# DUF4176 domain-containing protein: working through a minibinder, one trial at a time

The target is the DUF4176 domain-containing protein from *Enterococcus faecalis*.

Target sequence: MVKKQVVLTVPQFKRFMGFVDTIFTEIYPIGTIVELDEELLTEDVKVLFTTDELGLFVSVQGRKLTIPETQMMIDYVGTLWPFGLQAEVEPIYFNSVMVKRVISEGPTNAYEEKFTFEVLRKQLVQDEKYSCTYV

Starting binder sequence: GKKIKKLTAIIIIYGLDEAFELFADFNLKDILGDDDEDDVVVVDIDVEEDDNGDKYLEIVVVLTTTDDDEIEEIKFIVSNKHFYEIEISLEN

Every structure and outcome here is computed, not measured: each effect comes from comparing how favorably a structure prediction model rates the interface of one design against another.

## Trial 1

The starting design is the first working design. In its helix 1, Glu18 lies against the target's Phe117, and Phe23 sits among the target's Phe19, Ile23 and Phe24. Phe76 in helix 3 rests on the target's Val97, while Glu58 in strand 3 has no steady contact. What is the expected effect of E18I, F23Y, E58D and F76Y together on binding?

Expected to diminish binding, by a wide margin. The model settles on no trustworthy pose, so the new contacts are unknown. One possible reason is that Tyr23 brings a polar hydroxyl into a greasy cluster, but the four changes are not separated. The working design stays as it was.

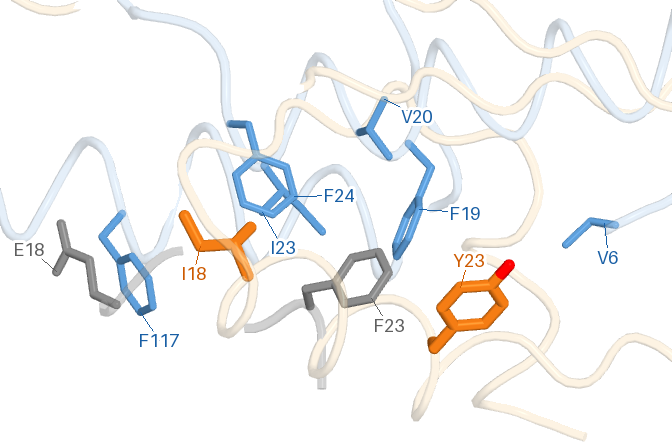
Close-up of E18I and F23Y laid onto the earlier pose, with old side chains gray, new ones orange and the target's residues, including Phe19, Ile23, Phe24 and Phe117, in blue. In every panel, a dashed line is a polar contact in that particular model; the text follows the consensus of the predictions, so the two can differ.

## Trial 2

The binder's Phe26, in helix 1, touches the target's Phe19, Val125 and Gln126. In helix 2, Ile31 covers the target's Phe19, and Leu32 meets Leu8 and Phe16 while its backbone hydrogen-bonds to Arg15. Asp46, in strand 2, only grazes the target's Lys4. Do F26A, I31A, L32D and D46L strengthen the binding of the binder to the target?

No, binding is predicted to get much weaker. Again no reliable pose emerges to show new contacts. A likely contributor is Asp32, which puts a charge where a greasy side chain faced Leu8 and Phe16. None of the four is kept.

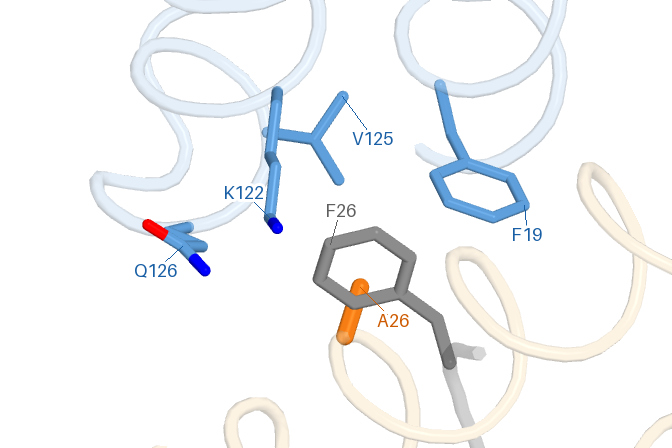
Close-up of F26A laid onto the earlier pose, near the target's Phe19, Lys122, Val125 and Gln126.

## Trial 3

Ile11, in the binder's strand 1, packs against the target's Phe16. Leu32 has the contacts just described, Val40 in strand 2 touches the target's Gln12, and Phe83, in a loop, reaches Val20, Asp21 and Thr25. Do I11D, L32I, V40L and F83L improve or worsen binding to the target?

They worsen it, and the predicted loss is large. The variant's contacts cannot be read with confidence. Asp11 is a plausible culprit, since a charged side chain suits the aromatic Phe16 poorly; the other three swap one hydrophobic residue for another. The working design is unchanged.

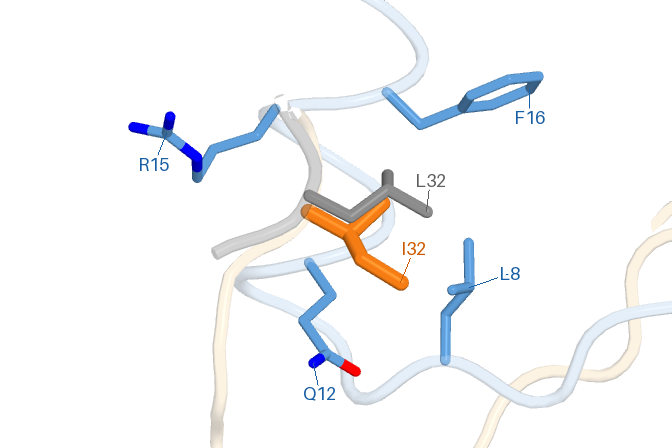
Close-up of L32I, near the target's Leu8, Gln12, Arg15 and Phe16.

## Trial 4

The binder's Ile11 and Ile59, on strands 1 and 3, both press on the target's Phe16. What is the expected effect of I11N with I59A?

Expected to diminish binding, and strongly. No dependable pose is returned. The probable reason is lost hydrophobic cover over Phe16: asparagine is polar and alanine is small. Which matters more is not resolved, and neither is carried forward.

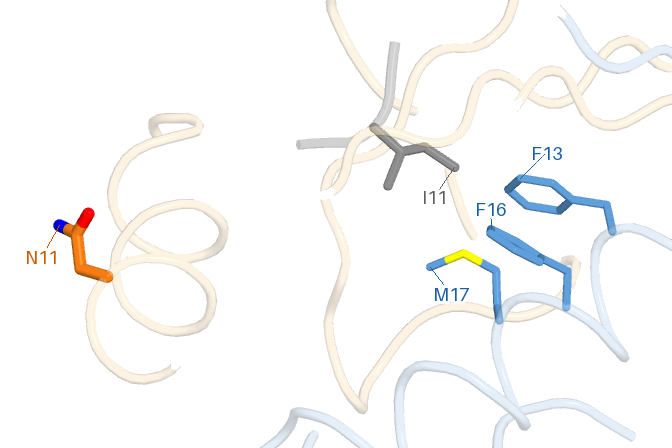
Close-up of I11N laid onto the earlier pose, near the target's Phe13, Phe16 and Met17.

## Trial 5

Four substitutions come together: F26V, D44N, I59N and I77N. The binder's Phe26 and Ile59 have the contacts already given. Asp44, in strand 2, hydrogen-bonds to the target's Lys4 through its backbone, and Ile77, in helix 3, packs on Met17 and Tyr134. Does this set strengthen binding?

No, binding is predicted to become far weaker, with no confident arrangement to inspect. Two polar asparagines replacing isoleucines at greasy contacts is the likeliest reason, though the trial cannot apportion blame. The working design stands.

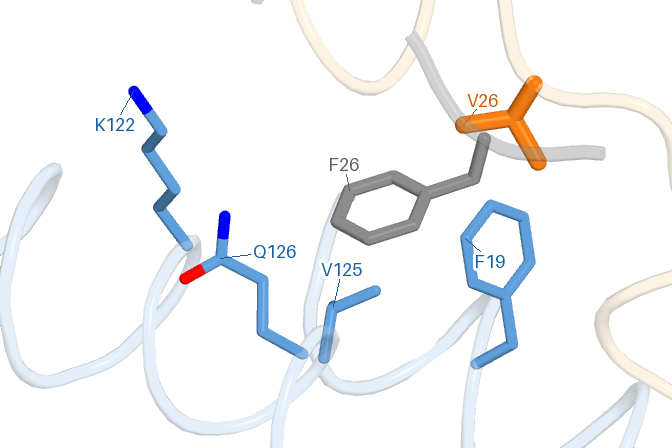
Close-up of F26V, near the target's Phe19, Lys122, Val125 and Gln126.

## Trial 6

In helix 1, the binder's Phe20 packs on the target's Phe24, and Leu22 touches Ile23, Phe117, Arg121 and Lys122. In the loop after helix 3, Asn80 contacts Val97 and hydrogen-bonds to Tyr134, while the side chain of His82 hydrogen-bonds to the backbone of Ser96. Would F20Q, L22E, N80L and H82K improve or worsen binding?

Worsen it, by a large predicted margin. This time there is a pose, and it shifts. Gln20 hydrogen-bonds to the backbone of the target's Ile23, Glu22 finds no steady partner, and Leu80 and Lys82 both rest on Val97. The new hydrogen bond probably does not repay the lost contact between two aromatic rings. All four are dropped.

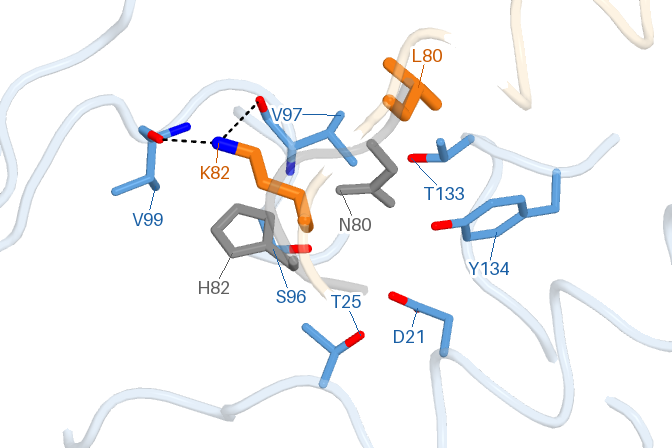
Close-up of N80L and H82K, near the target's Ser96, Val97, Thr133 and Tyr134.

## Trial 7

Glu18, in the binder's helix 1, touches the target's Phe117; Ile86, in strand 4, just brushes Met17. What is the expected effect of E18F plus I86F?

Expected to diminish binding severely. No pose is firm enough to show what the new rings touch, and the old contacts do not explain the size of the loss. The added bulk may simply not fit. The working design is not altered.

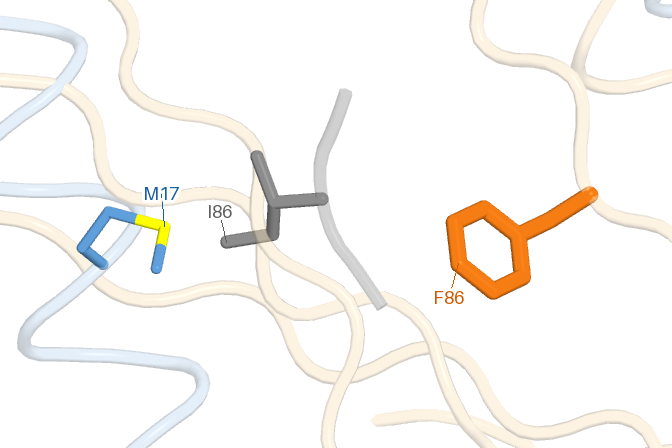
Close-up of I86F laid onto the earlier pose, near the target's Met17.

## Trial 8

The binder's neighboring loop residues His82 and Phe83 are replaced by H82Y and F83Y. His82 bonds to the backbone of the target's Ser96; Phe83 touches Val20, Asp21 and Thr25. Does the pair strengthen binding?

No, binding is predicted to stay about the same. Tyr82 now hydrogen-bonds to the target's Tyr134, while Tyr83 has no steady contact. The new bond may offset what is lost. With no gain, the working design is retained.

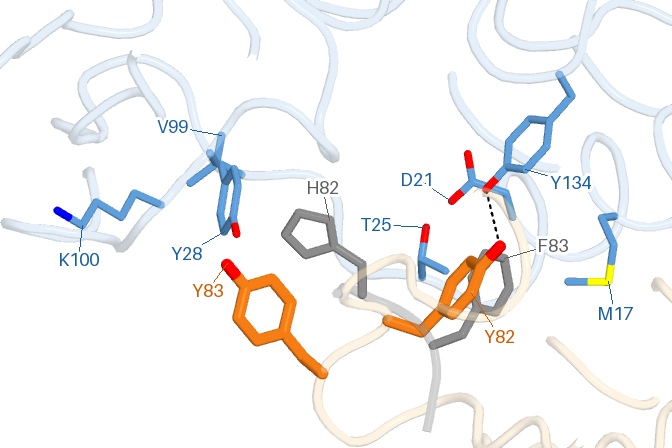
Close-up of H82Y and F83Y, near the target's Asp21, Thr25, Tyr28 and Tyr134.

## Trial 9

Consider F23L and F83P. The binder's Phe23 packs on the target's Phe19, Ile23 and Phe24, and Phe83 has the contacts given in the last trial. Is binding improved or worsened?

Neither; the prediction looks neutral. Leu23 still covers Ile23 and Phe24 but lets go of Phe19, and Pro83 touches nothing steadily. The pose also shifts. Leucine is still hydrophobic, which may be why position 23 tolerates it. Neither substitution is adopted.

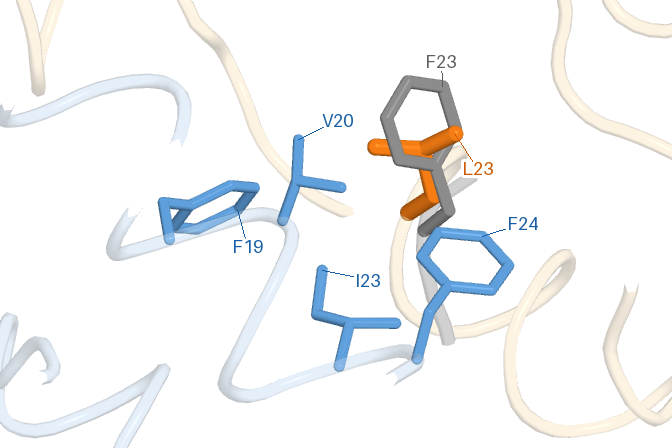
Close-up of F23L, near the target's Phe19, Val20, Ile23 and Phe24.

## Trial 10

Two helix 1 residues of the binder become valine: E18V and L22V. Glu18 meets the target's Phe117, and Leu22 spans Ile23, Phe117, Arg121 and Lys122. What is the expected effect on binding?

Expected to diminish it greatly, again without a usable pose. Valine is shorter than leucine and may not reach as many partners, and losing Glu18's negative charge near a basic stretch of the target could also hurt. The trial does not separate the two, and the working design remains.

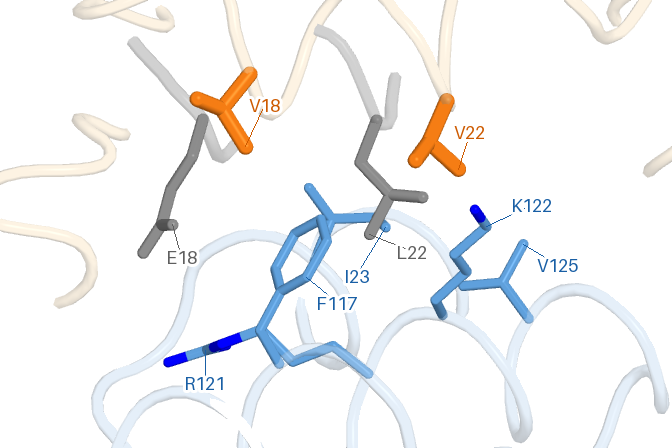
Close-up of E18V and L22V, near the target's Ile23, Phe117, Arg121 and Lys122.

## Trial 11

The set is L22E, D34S, L63I and L90E. The binder's Leu22 has the contacts above, and Leu63, in strand 3, packs on the target's Leu8 and Phe13. Asp34 and Leu90 have no steady contact. Does the set strengthen binding?

No, binding is predicted to remain about level. Glu22 keeps the target's Ile23 and Lys122 but loses Phe117 and Arg121, Ile63 merely grazes Val10, and the pose shifts. Glu22's negative charge beside the positive Lys122 may soften the loss. The working design is not replaced.

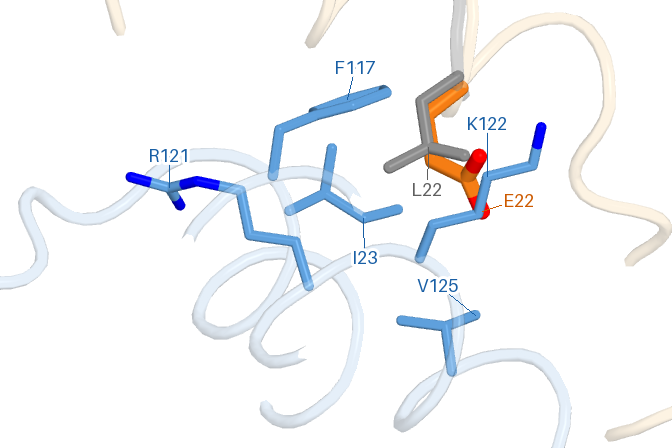
Close-up of L22E, near the target's Ile23, Phe117, Arg121 and Lys122.

## Trial 12

L63I returns, now with F83Q. The binder's Leu63 packs on the target's Leu8 and Phe13; Phe83 touches Val20, Asp21 and Thr25. Does the pair improve or worsen binding?

It improves it, according to the prediction. The side chain of Gln83 hydrogen-bonds to the backbone of the target's Glu26 and to Tyr28, while Ile63 only skims Val10. The pose shifts, and Phe23 now meets Phe16 instead of Phe19. The polar glutamine probably suits this loop better than phenylalanine, though L63I came with it. Both are carried forward into a new working design.

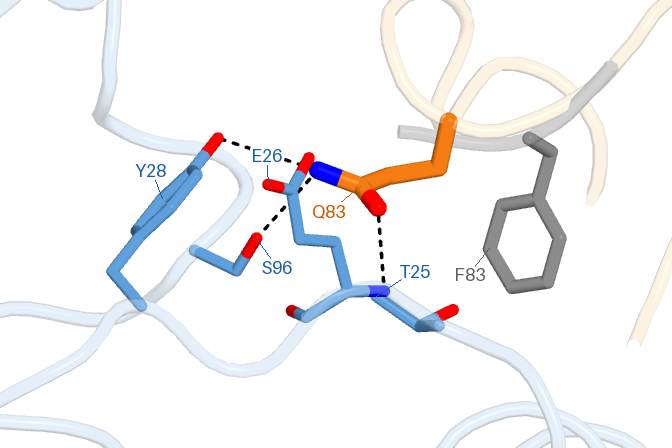
Close-up of F83Q with the old binder laid onto the new pose, near the target's Thr25, Glu26, Tyr28 and Ser96.

## Trial 13

From here the binder's Ile77 packs on the target's Phe13, Lys14, Met17 and Tyr134, and Ile31 on Phe19 and Glu128. Leu22 still spans its four partners, and Ile63 grazes Val10. What is the expected effect of L22K, I31T, I63N and I77R?

Expected to diminish binding by a wide margin. Lys22 keeps only Phe117, Thr31 keeps Phe19 and gains a backbone hydrogen bond to Arg15, and Asn63 and Arg77 hold nothing steadily. Arg77's charge, replacing a well-packed hydrophobic residue, is a likely cause. The working design keeps its residues.

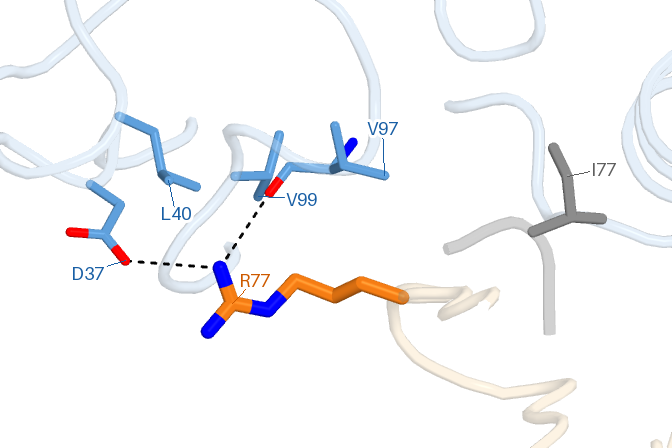
Close-up of I77R with the old binder laid onto the new pose, near the target's Asp37, Leu40, Val97 and Val99.

## Trial 14

In the binder's helix 3, Glu70 packs on the target's Val10, and Phe76 only skims Val97 and Thr133. Do E70Q and F76A strengthen binding?

No, the predicted binding hardly moves. Gln70 still brushes Val10, and Ala76 touches nothing steadily. Elsewhere, the binder's Asp35 gains a salt bridge with the target's Arg15. Phe76 had little contact to lose, which may be why alanine is tolerated. The pair is not taken up.

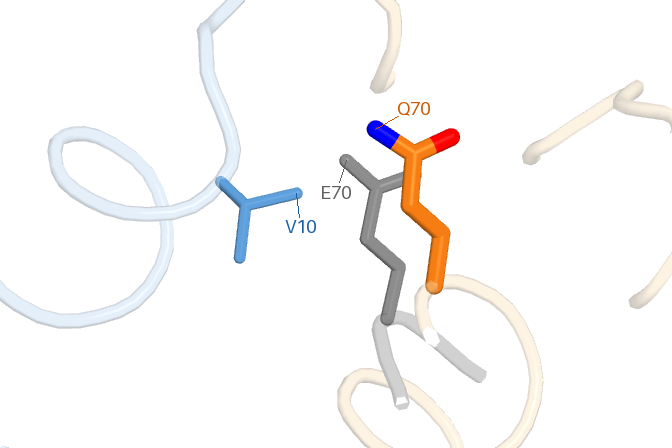
Close-up of E70Q, near the target's Val10.

## Trial 15

Next come I13V, A19K, I31E and D38E. The binder's Ile13 and Ala19 both pack on the target's Phe24, Ile31 on Phe19 and Glu128, and the loop residue Asp38 barely meets Thr9. Is binding improved or worsened?

Improved, the model predicts. Val13 keeps Phe24 and Glu38 still brushes Thr9. Lys19 reaches the target's Ile23, Phe24 and Arg121, and its side chain hydrogen-bonds to the backbone of Phe24. Glu31 makes a hydrogen bond to Gln12 through its backbone. Lys19's longer reach plausibly helps despite its like charge near Arg121, but the four are not tested apart. All four join the working design.

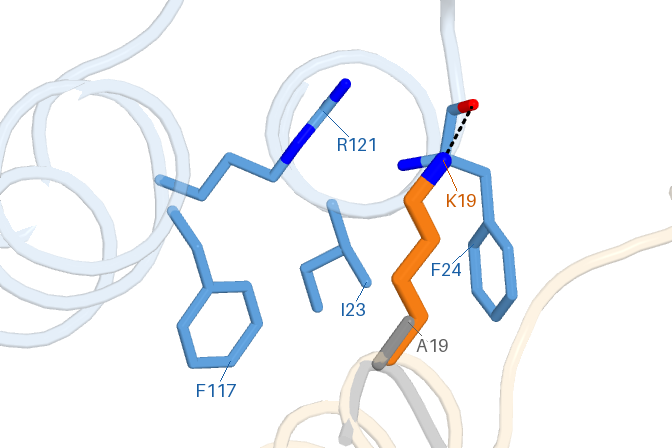
Close-up of A19K, near the target's Ile23, Phe24, Phe117 and Arg121.

## Trial 16

On the binder's strand 2, Val40 lightly touches the target's Val7 and Leu8. Ile45 pairs backbone to backbone with Lys4 and packs on Phe16. What is the expected effect of V40E and I45A?

Expected to diminish binding, plainly though not drastically. Neither new residue has a steady contact, the pose shifts, and the binder's Val41 loses its backbone bond to the target's Leu8. Alanine is probably too small to cover Phe16 as isoleucine did. Both are set aside.

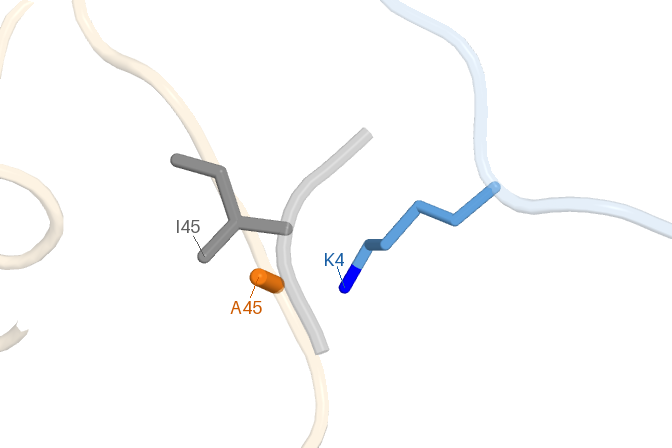
Close-up of I45A with the old binder laid onto the new pose, near the target's Lys4.

## Trial 17

The substitutions are F26E, V42D, E73D and N80M. The binder's Phe26 packs on the target's Phe19, Val42 on Gln5 and Asn80 on Val97, while Glu73 forms a salt bridge with Lys14. Does the set strengthen binding?

No, binding is predicted to get weaker. Asp73 keeps the salt bridge, Met80 adds Thr133 to Val97, and Glu26 touches Phe19 and Val125. Asp42, however, makes only faint contacts, and the pose shifts so that Lys19 loses its hydrogen bond to Phe24. Charges replacing hydrophobic residues at 26 and 42 are the likelier problem. The working design is kept.

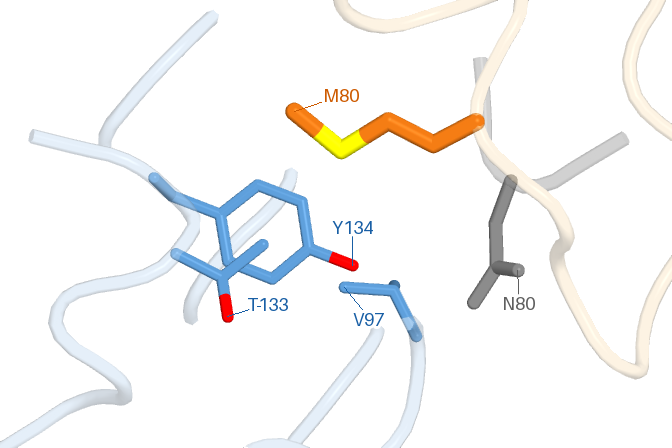
Close-up of N80M with the old binder laid onto the new pose, near the target's Val97, Thr133 and Tyr134.

## Trial 18

The binder's Val41 pairs with the target's Leu8 through the backbone and packs on Val10 and Phe13. Leu22 touches Ile23, Phe117, Arg121, Lys122 and Val125, Glu70 touches Val10, and Asn27 has no steady contact. Do L22Q, N27W, V41T and E70I improve or worsen binding?

They worsen it, with a large predicted drop and no pose to trust. Swapping Leu22 and Val41 for more polar residues at greasy contacts may be the reason, but the set cannot single one out. The working design is untouched.

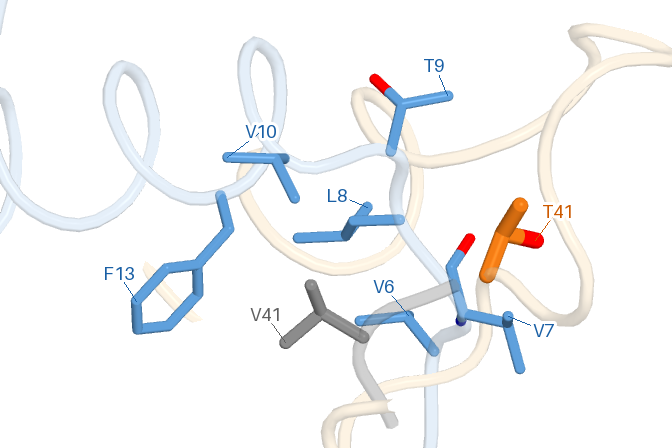
Close-up of V41T laid onto the earlier pose, near the target's Leu8, Val10 and Phe13.

## Trial 19

Here the binder's Lys19 has the contacts gained earlier, Ile74 in helix 3 packs on the target's Phe13, and Val47 in strand 2 barely reaches Met1. His82's side chain now hydrogen-bonds to the backbone of Val99 and Lys100. What is the expected effect of K19N, V47I, I74V and H82G?

Expected to diminish binding heavily, with no clear pose. Glycine has no side chain to replace His82's hydrogen bonds, and asparagine is shorter than lysine; either could contribute. None is carried forward.

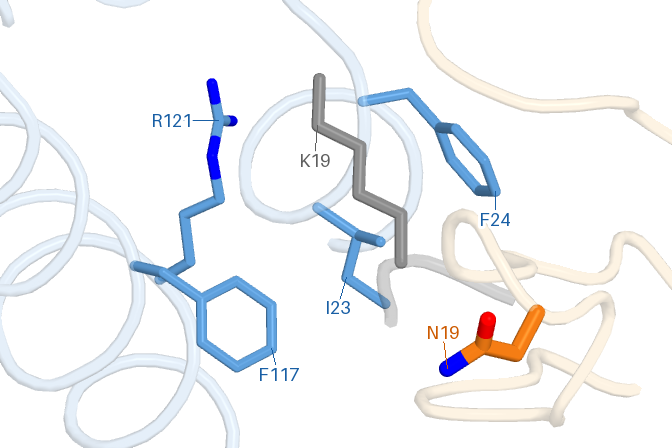
Close-up of K19N laid onto the earlier pose, near the target's Ile23, Phe24, Phe117 and Arg121.

## The best design

The overall best is the design reached in trial 15, which carries L63I, F83Q, I13V, A19K, I31E and D38E. It is predicted to bind far better than the starting design.

Final binder sequence: GKKIKKLTAIIIVYGLDEKFELFADFNLKDELGDDDEEDVVVVDIDVEEDDNGDKYLEIVVVITTTDDDEIEEIKFIVSNKHQYEIEISLEN

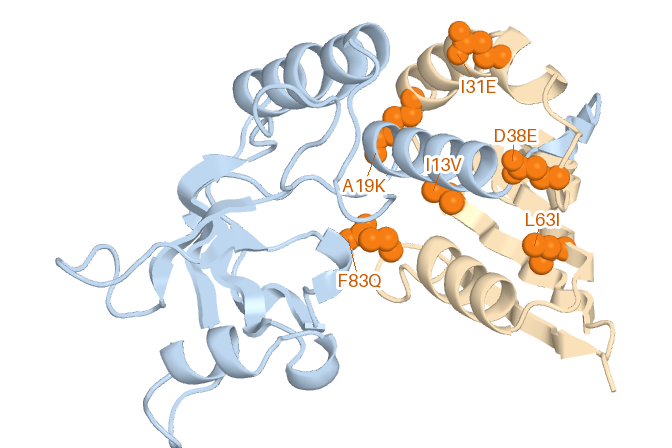
The whole final complex, with the target pale blue, the binder pale orange and the side chains that differ from the start shown as orange spheres.

## What this target wants from a binder

The predictions favor a hydrophobic core on the binder facing the target's Phe13, Phe16, Met17, Phe19 and Phe24. Positions 11, 20, 26, 45, 59 and 77 carry much of it. Every polar, charged or much smaller residue tried there came in a set that lost ground, so large hydrophobic side chains look safest. Position 23 accepts leucine in a neutral pair.

The edges allow more polarity. Gln83 hydrogen-bonds to the target's loop at Glu26 and Tyr28, and Lys19 to the backbone of Phe24; each arrived in a set predicted to help. Glu73 holds a salt bridge with Lys14, which aspartate can also form. Position 31 accepts glutamate, whose backbone bonds to Gln12.

Glu18 is best kept: isoleucine, phenylalanine and valine all appeared in sets with large losses, though never alone. Leu22 is less certain, since glutamate fell badly in one set and was neutral in another. Above all, avoid putting charge into the greasy core or trimming the side chains that fill it.